Designing a minibinder against a Deinococcaceae protein tyrosine phosphatase

The binder covers a patch of the phosphatase made mostly of loops, where exposed tryptophan and tyrosine rings lie among charged and polar side chains, with helices along the edge. The binder is a helical protein of 83 residues that meets this surface with its second and third helices.

Target sequence: MKVLTVCLGNICRSPLAEVLVRKAFQDAGIEATVDSAGTGDWHLGELPDPRARKVAADHGIALTHPARQLSAQDFSDFDHILVMDEQNLRTVKKLQPTTSKARVKMIRDFDPLGKGAVPDPYYGTDEDFQVVWTMLERAANGFAASVAEQQTVQL

Starting binder sequence: MEEVRRALEAVRRRPSPKRFGALMQELDYYADEYDHDLYYISAEQREQYFAYIEAKPGSEERRRLERELLRSLRELIRERLGL

Co-folded model of the target and the binder:
Amino acid sequence: MKVLTVCLGNICRSPLAEVLVRKAFQDAGIEATVDSAGTGDWHLGELPDPRARKVAADHGIALTHPARQLSAQDFSDFDHILVMDEQNLRTVKKLQPTTSKARVKMIRDFDPLGKGAVPDPYYGTDEDFQVVWTMLERAANGFAASVAEQQTVQL
Amino acid sequence: MEEVRRALEAVRRRPSPKRFGALMQELDYYADEYDHDLYYISAEQREQYFAYIEAKPGSEERRRLERELLRSLRELIRERLGL
């Protein structure tokens, strides 16, 4: 199972989603490779935003992955591409080759408390990053549960 | 495009950190969707935004930064989007 999380800049939302999906799969006993990327090139090579790093560190998780841009190869390498908002969804679907079998969905499609976007916290405050963490944790656990359910329905 | 126009009008009517943040986000998202790999907002403009929101409300520095940021973003929007 290979999962890619995607947002605009790959410094705020998708790095948090990456580690939360990885943790959710580990907790569920599901073998997976998880990575993240951005649709834009604005932060290439940068570490995740210090505010994102802090919220993850408060939960015992380091964010060490430098920002990278989504590429055509990602559509061949990953089974699932989880985006943060409607704009990410449109951009990713425009870039997806017609030959790609990667499933592109908004990550909050798996949020048990409601579907929608994960807000971009970049121009916001530390509180906005806490809100993003909580949303992504629910959605990541919901995604892992849906994958586990599919794996056990073998009649 | 309509989202940028609406956000710009909101800033012009009542400038605030929240309204500037929304406008800057709309510009980033428009660039990502329609011009791929092009920054509209410069590093200098982002630095001005964060300096603006950290400045003391009511101070001359805050008012100066607000005017400068609005002028800069209006010029950018006119140049790139024709608005």
């Amino acid at each position: 199972m290979k999962v890619l999380t995607v947002c605009l800049g790959n410094i705020c939302r998708s790095p948090l989603a990456e580690v939360l999906v990885r943790k959710a799969f580990q907790d569920a006993g599901i073998e997976a490779t998880v990575d993240s990327a951005g649709t834009g090139d604005w932060h290439l090579g940068e570490l995740p935003d210090p505010r994102a790093r802090k919220v993850a560190a408060d939960h015992g998780i380091a964010l060490t992955h430098p920002a990278r841009q989504l590429s055509a190869q990602d559509f061949s390498d990953f089974d699932h591409i989880l985006v943060m908002d409607e704009q990410n969804l449109r951009t990713v679907k425009k870039l997806q080759p017609t030959t790609s079998k990667a499933r592109v969905k908004m990550i909050r499609d798996f949020d048990p408390l409601g579907k929608g976007a994960v807000p971009d916290p970049y121009y916001g405050t530390d509180e906005d990053f806490q809100v993003v963490w909580t949303m992504l944790e629910r959605a990541a656990n919901g995604f892992a549960a849906s994958v586990a359910e599919q794996q056990t329905v073998q009649l | 495009m309509e989202e940028v126009r609406r956000a710009l009008e909101a800033v012009r009517r009542r400038p605030s950190p929240k309204r500037f943040g929304a406008l800057m986000q709309e510009l980033d998202y428009y660039a990502d969707e329609y011009d791929h790999d092009l920054y509209y907002i410069s590093a200098e403009q982002r630095e001005q935004y964060f300096a603006y929101i950290e400045a003391k409300p009511g101070s001359e520095e805050r008012r100066r930064l607000e005017r400068e940021l609005l002028r800069s973003l209006r010029e950018l929007i006119r140049e790139r989007l024709g608005l």

All structures and binding outcomes here are computed estimates, and none has been measured. Each variant makes one change to the working design, the best so far, and is compared with it.

Assume E33N is introduced. Is binding to the target predicted to drop?

Prediction: Yes, it drops. Glu33, on the binder's second helix, rests against the target's Gln87 and forms salt bridges with its Arg90 and Lys94. Asparagine is shorter and uncharged, so it probably cannot replace those pairings. The variant has no reliable pose, and Glu33 stays.

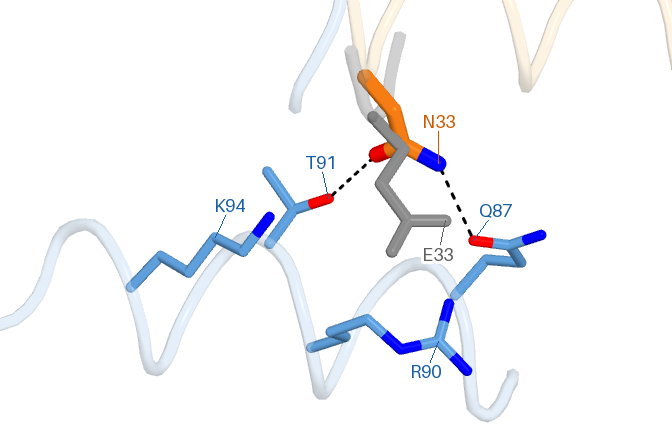
E33N near the target's Gln87, Arg90 and Lys94, with the old side chain gray, the new one orange and target residues blue. Each close-up shows one of several predicted models, with close polar atoms joined by dashes; some don't hold up in repeat predictions, and the text doesn't count them.

What does G21M do to the binder's expected affinity?

Prediction: It lowers it sharply. Gly21, in the binder's second helix, only grazes the target's Tyr123. Methionine may need more room than this spot offers, though the variant's placement is too uncertain to show a clash. Glycine is kept.

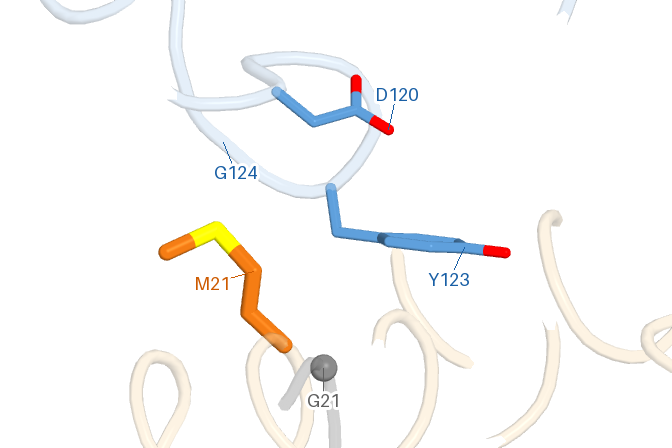
G21M beside the target's Asp120, Tyr123 and Gly124.

Does modelled binding survive Y29T intact?

Prediction: No, it weakens greatly. From the second helix, the binder's Tyr29 packs against the target's Leu8, Asp85, Gln87 and Asp120. It hydrogen bonds to the target's Arg13, Asp85 and Asp120, with a backbone hydrogen bond to Gln87 as well. Threonine has a hydroxyl but presumably lacks the reach for this pocket. No dependable pose emerges, and the change is dropped.

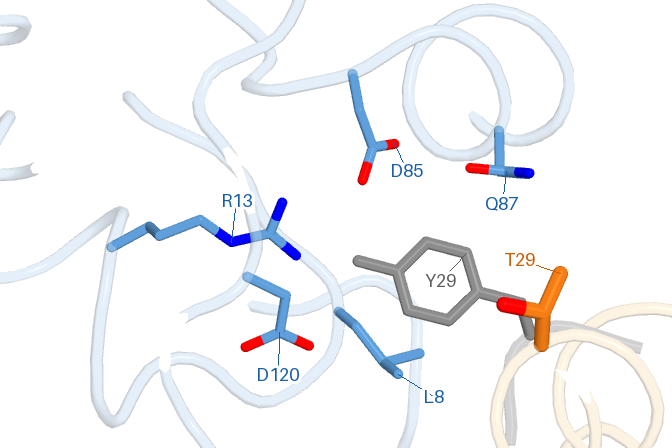
Y29T among the target's Leu8, Arg13, Asp85, Gln87 and Asp120.

What happens to binding in the Y29H variant?

Prediction: It likely falls a long way. Histidine offers a ring and hydrogen bonding groups, but is shorter than tyrosine and may fall short of the target's Arg13, Asp85 and Asp120. Its position is unresolved, and the binder keeps Tyr29.

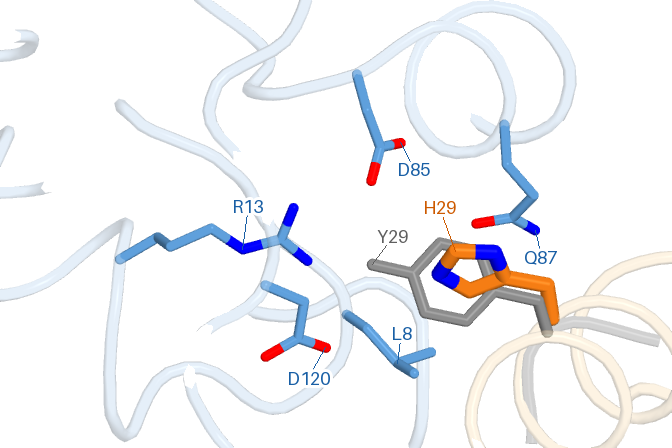
Y29H with the target's Leu8, Arg13, Asp85, Gln87 and Asp120.

Can you tell me whether D37E improves or worsens predicted binding?

Prediction: It worsens it. Asp37, on the binder's third helix, has no lasting contact with the target, and the glutamate variant cannot be placed with confidence. The contacts do not explain the loss. Aspartate stays.

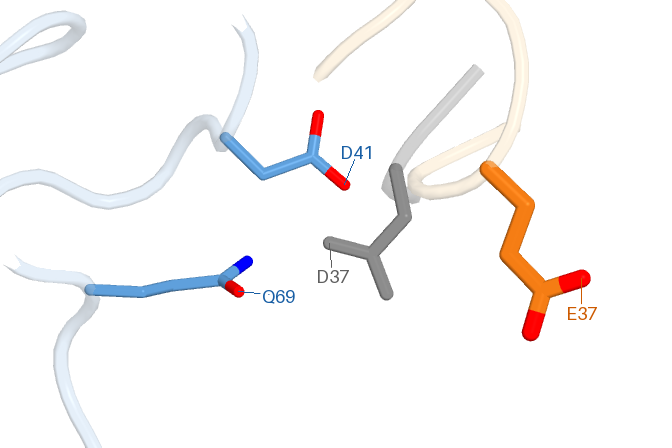
D37E near the target's Asp41 and Gln69.

Assume Y29R is introduced. Is binding predicted to drop?

Prediction: Yes, steeply. Arginine could in principle pair with the target's Asp85 and Asp120, but it gives up tyrosine's rigid ring and would bring positive charge toward the target's Arg13. Shape probably matters here as well as length. With no trustworthy pose, the variant is set aside.

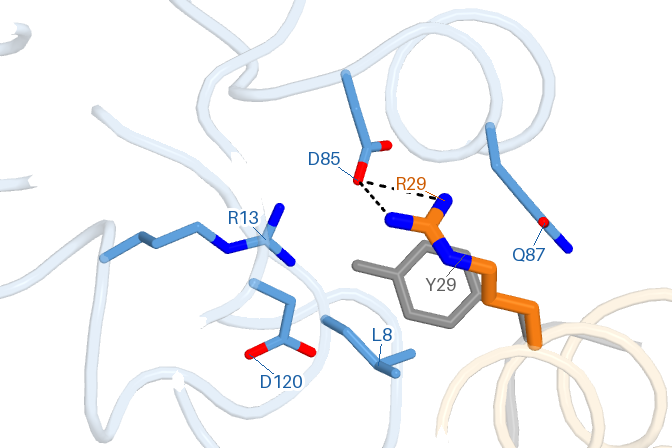
Y29R facing the target's Leu8, Arg13, Asp85, Gln87 and Asp120.

What does M24D do to the computed affinity?

Prediction: It lowers it a great deal. Met24, on the binder's second helix, lies against the target's Tyr123. A flexible nonpolar chain suits an aromatic ring, whereas a short, charged aspartate is likely costly to bury there. The variant's docking is uncertain, and methionine remains.

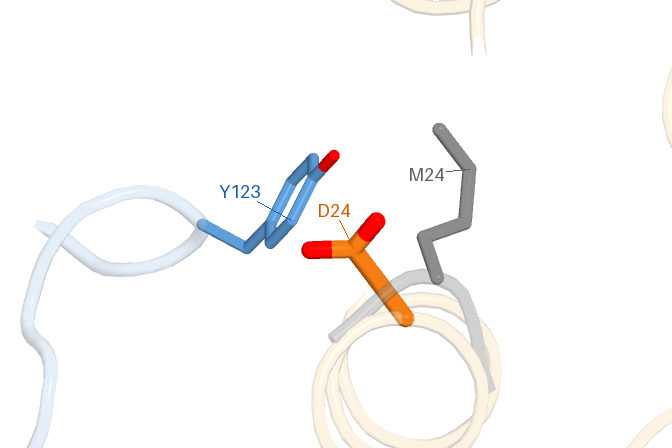
M24D by the target's Tyr123, with the variant laid onto the earlier design's pose.

Does predicted binding survive E33H intact?

Prediction: No, it weakens severely. Histidine, like asparagine, lacks the negative charge that the binder's Glu33 presents to the target's Arg90 and Lys94, which plausibly contributes. No clear binding arrangement is found, so glutamate is retained.

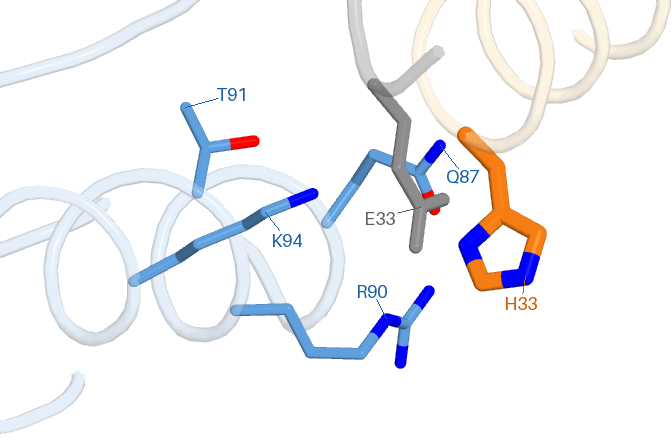
E33H next to the target's Gln87, Arg90 and Lys94.

What happens to binding in the Y49L variant?

Prediction: It likely goes down. Tyr49, on the binder's third helix, packs against the target's Tyr123 and hydrogen bonds to that residue's backbone. Leucine has neither the ring nor the hydroxyl, and either loss could matter. Its pose is doubtful, and the change is not kept.

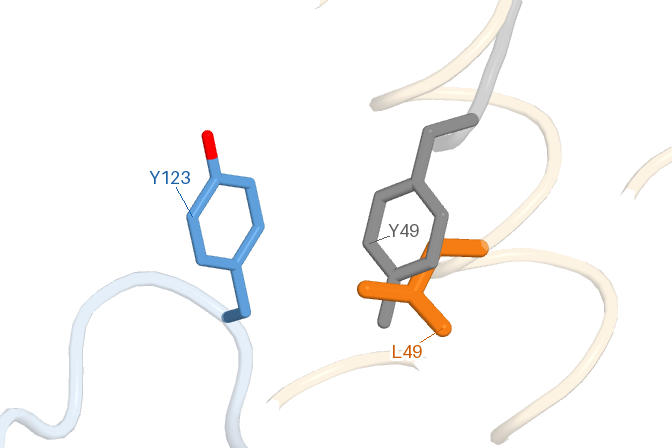
Y49L beside the target's Tyr123.

Can you tell me whether D32F improves or worsens modelled binding?

Prediction: It improves it greatly. Asp32, on the binder's second helix, touches the target's Leu8 and hydrogen bonds to its Thr39. Phenylalanine gives up that bond but packs across the target's Leu8, Thr39, Gly40 and Thr91. This largely uncharged patch seems to prefer a broad nonpolar ring to a carboxylate, even though the binder's Tyr29 stops packing against the target's Asp85. D32F enters the working design.

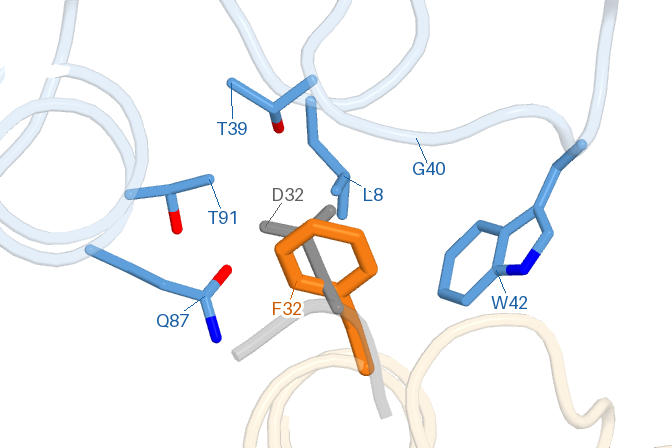
D32F among the target's Leu8, Thr39, Gly40, Trp42 and Thr91.

Assume K18R is introduced. Is binding predicted to drop?

Prediction: No, it rises. At this stage neither lysine nor arginine at this site on the binder's second helix holds a steady contact, so the reason is uncertain. Arginine's broader charged tip may be better at meeting the target's nearby Asp128. K18R is carried forward with D32F.

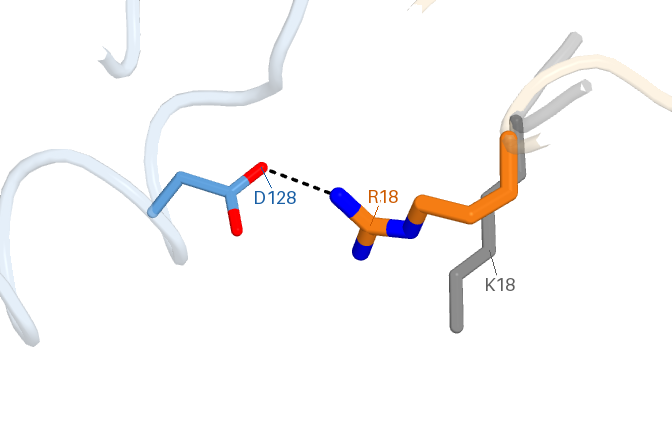
K18R near the target's Asp128.

What does D37E do to expected affinity in the present working design?

Prediction: It lowers it sharply. The binder's Asp37 now sits close to the target's Asp41, another negative charge. A longer glutamate might aggravate the repulsion, but there is no firm pose to confirm this, and the same change also hurt when that closeness was not evident. Aspartate stays.

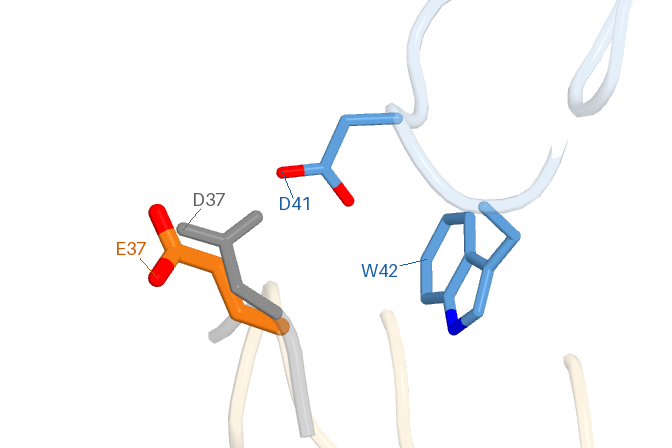
D37E by the target's Asp41 and Trp42.

Does computed binding survive Y29N intact?

Prediction: No, it weakens greatly. Asparagine keeps the packing and backbone hydrogen bond with the target's Gln87, but loses the packing on its Leu8 and Asp120 and the hydrogen bonds to its Arg13, Asp85 and Asp120. The binder's Gln25 gains packing on the target's Asp120 and Tyr123, and the binder's Asp37 no longer crowds the target's Asp41, apparently without compensating. Tyrosine remains, seemingly for its combination of ring, reach and hydroxyl.

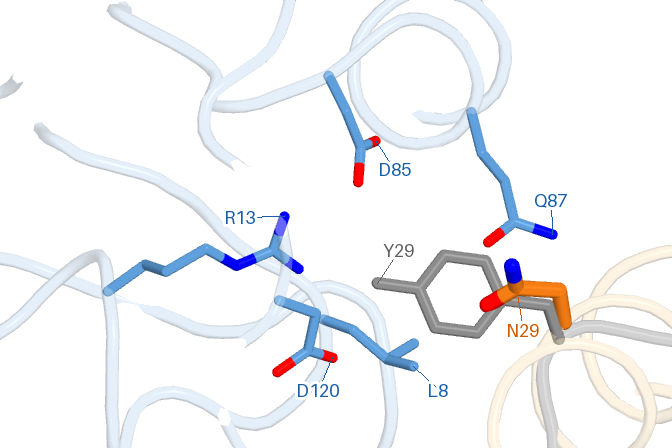
Y29N amid the target's Leu8, Arg13, Asp85, Gln87 and Asp120.

What happens to binding in the E33D variant?

Prediction: It likely drops a lot. The binder's Glu33 now hydrogen bonds to the target's Gln87 and forms a salt bridge with its Arg90. Aspartate has the same charge on a shorter chain, suggesting that reach matters too. It yields no convincing pose and is discarded.

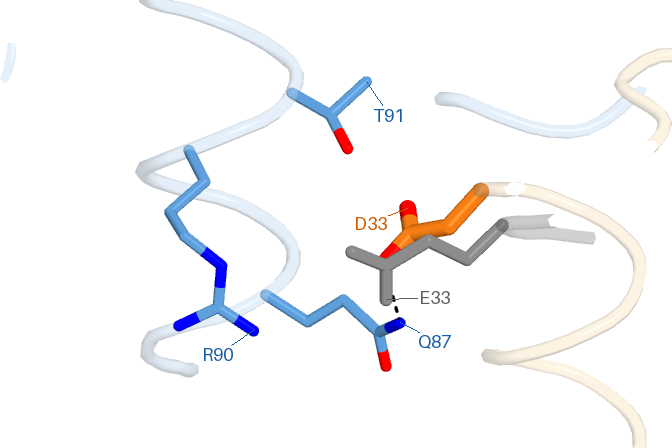
E33D near the target's Gln87, Arg90 and Thr91.

Can you tell me whether Y39F improves or worsens predicted binding?

Prediction: It worsens it greatly. Tyr39, on the binder's third helix, packs against the target's Trp42, and so does phenylalanine, leaving the loss unexplained by these contacts. The missing hydroxyl may matter, since in the starting design this tyrosine hydrogen bonds to the backbone of that tryptophan. Tyrosine is kept.

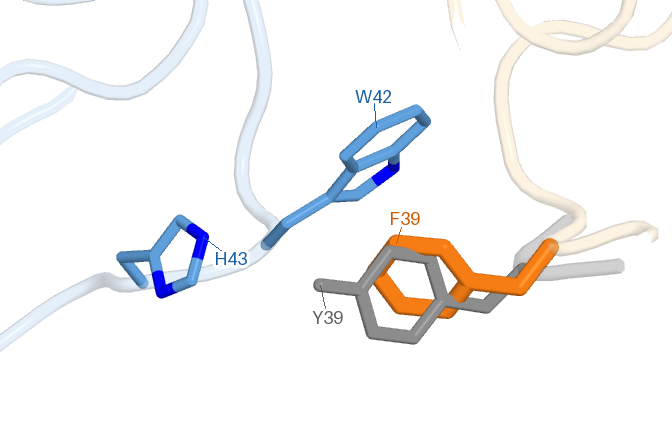
Y39F beside the target's Trp42 and His43.

Assume E33Q is introduced. Is binding predicted to drop?

Prediction: Yes, steeply. Glutamine has glutamate's length but cannot form a salt bridge with the target's Arg90, and the variant's placement is unreliable. Together, the changes at binder position 33 suggest that both charge and length are needed. Glutamate stays.

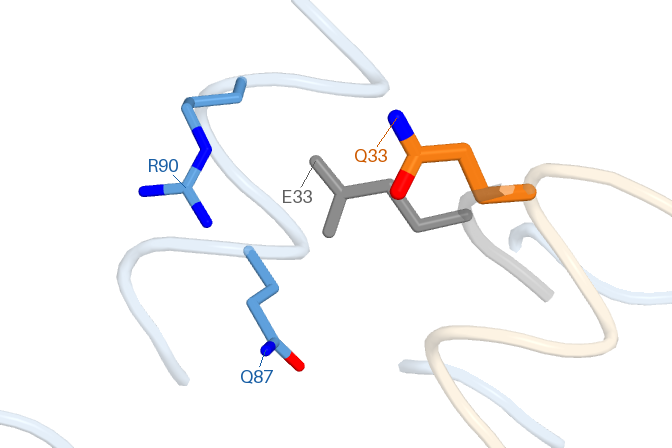
E33Q facing the target's Gln87 and Arg90.

What does R80Y do to the modelled affinity?

Prediction: It raises it. Position 80 is on the binder's fourth helix, where neither side chain makes steady contact with the target. Elsewhere, the binder's Ala31 gains packing on the target's Trp42, and the binder's Asp37 is no longer close to the target's Asp41. The benefit may be indirect, through a small shift in how the helices sit. R80Y joins the working design.

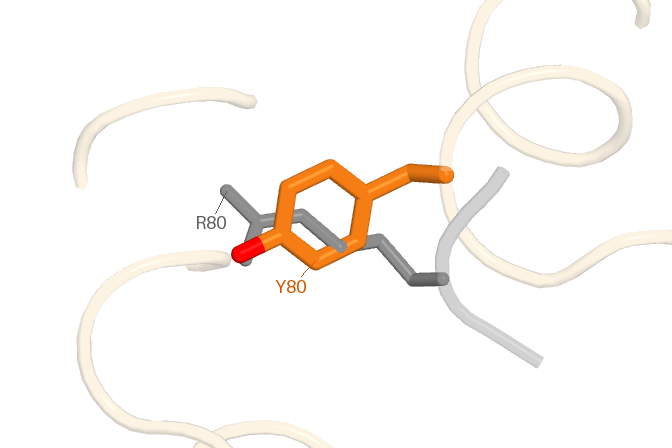
R80Y, with no target residue close enough to be drawn.

Does predicted binding survive D28N intact?

Prediction: No, it weakens greatly. Asp28, on the binder's second helix, packs against the target's Trp42 and Tyr123 and hydrogen bonds to the latter. Asparagine keeps the packing but loses the bond, and the binder's Arg46 also loses its hydrogen bond to the target's Tyr123. A new bond from the binder's Gln25 to the target's Asp120 does not appear to compensate. The carboxylate probably organizes this polar network, and it is retained.

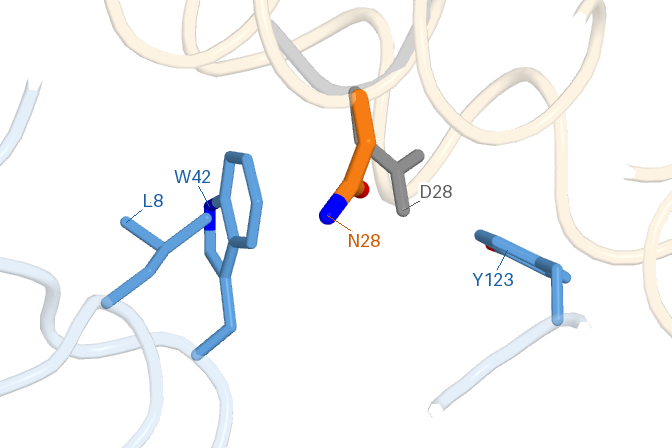
D28N among the target's Leu8, Trp42 and Tyr123.

The best design overall carries K18R/D32F/R80Y. It is predicted to bind far better than the start, with a confidently modelled interface.

Final binder sequence: MEEVRRALEAVRRRPSPRRFGALMQELDYYAFEYDHDLYYISAEQREQYFAYIEAKPGSEERRRLERELLRSLRELIREYLGL

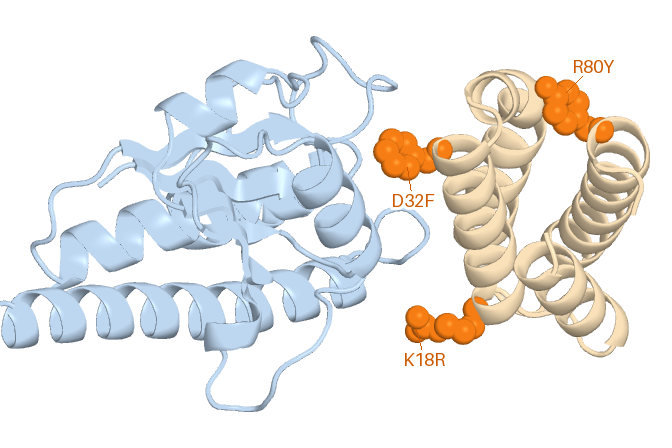
The final complex, with the target pale blue, the binder pale orange and the side chains that differ from the start as orange spheres.

The predictions favor a binder that surrounds the target's exposed rings. The target's Tyr123 is met by the binder's Met24, Gln25, Asp28, Arg46, Tyr49 and Phe50, and its Trp42 by the binder's Asp28, Ala31, Phe32, Tyr39 and Tyr40. Here the preference is for a nonpolar chain at binder position 24, aspartate at 28, and tyrosine at 39 and 49. In the final model, the binder's Tyr39 also hydrogen bonds to the target's His43.

Phenylalanine at binder position 32, covering the target's Leu8, Thr39, Gly40 and Thr91, gives the largest predicted gain. Position 33 favors glutamate for reaching the target's Gln87 and Arg90. Position 29 favors tyrosine over every replacement tried, although the final model retains only its packing on the target's Gln87. Arginine is favored at 18, where it ends up in a salt bridge with the target's Asp128, and tyrosine at 80, probably for indirect reasons.

The predictions argue against bulk at binder position 21, an acid at 24 and a longer acid at 37. They also discourage seemingly mild swaps that remove the charge at 28 or 33, shorten the side chain at 33, or take the hydroxyl from 39.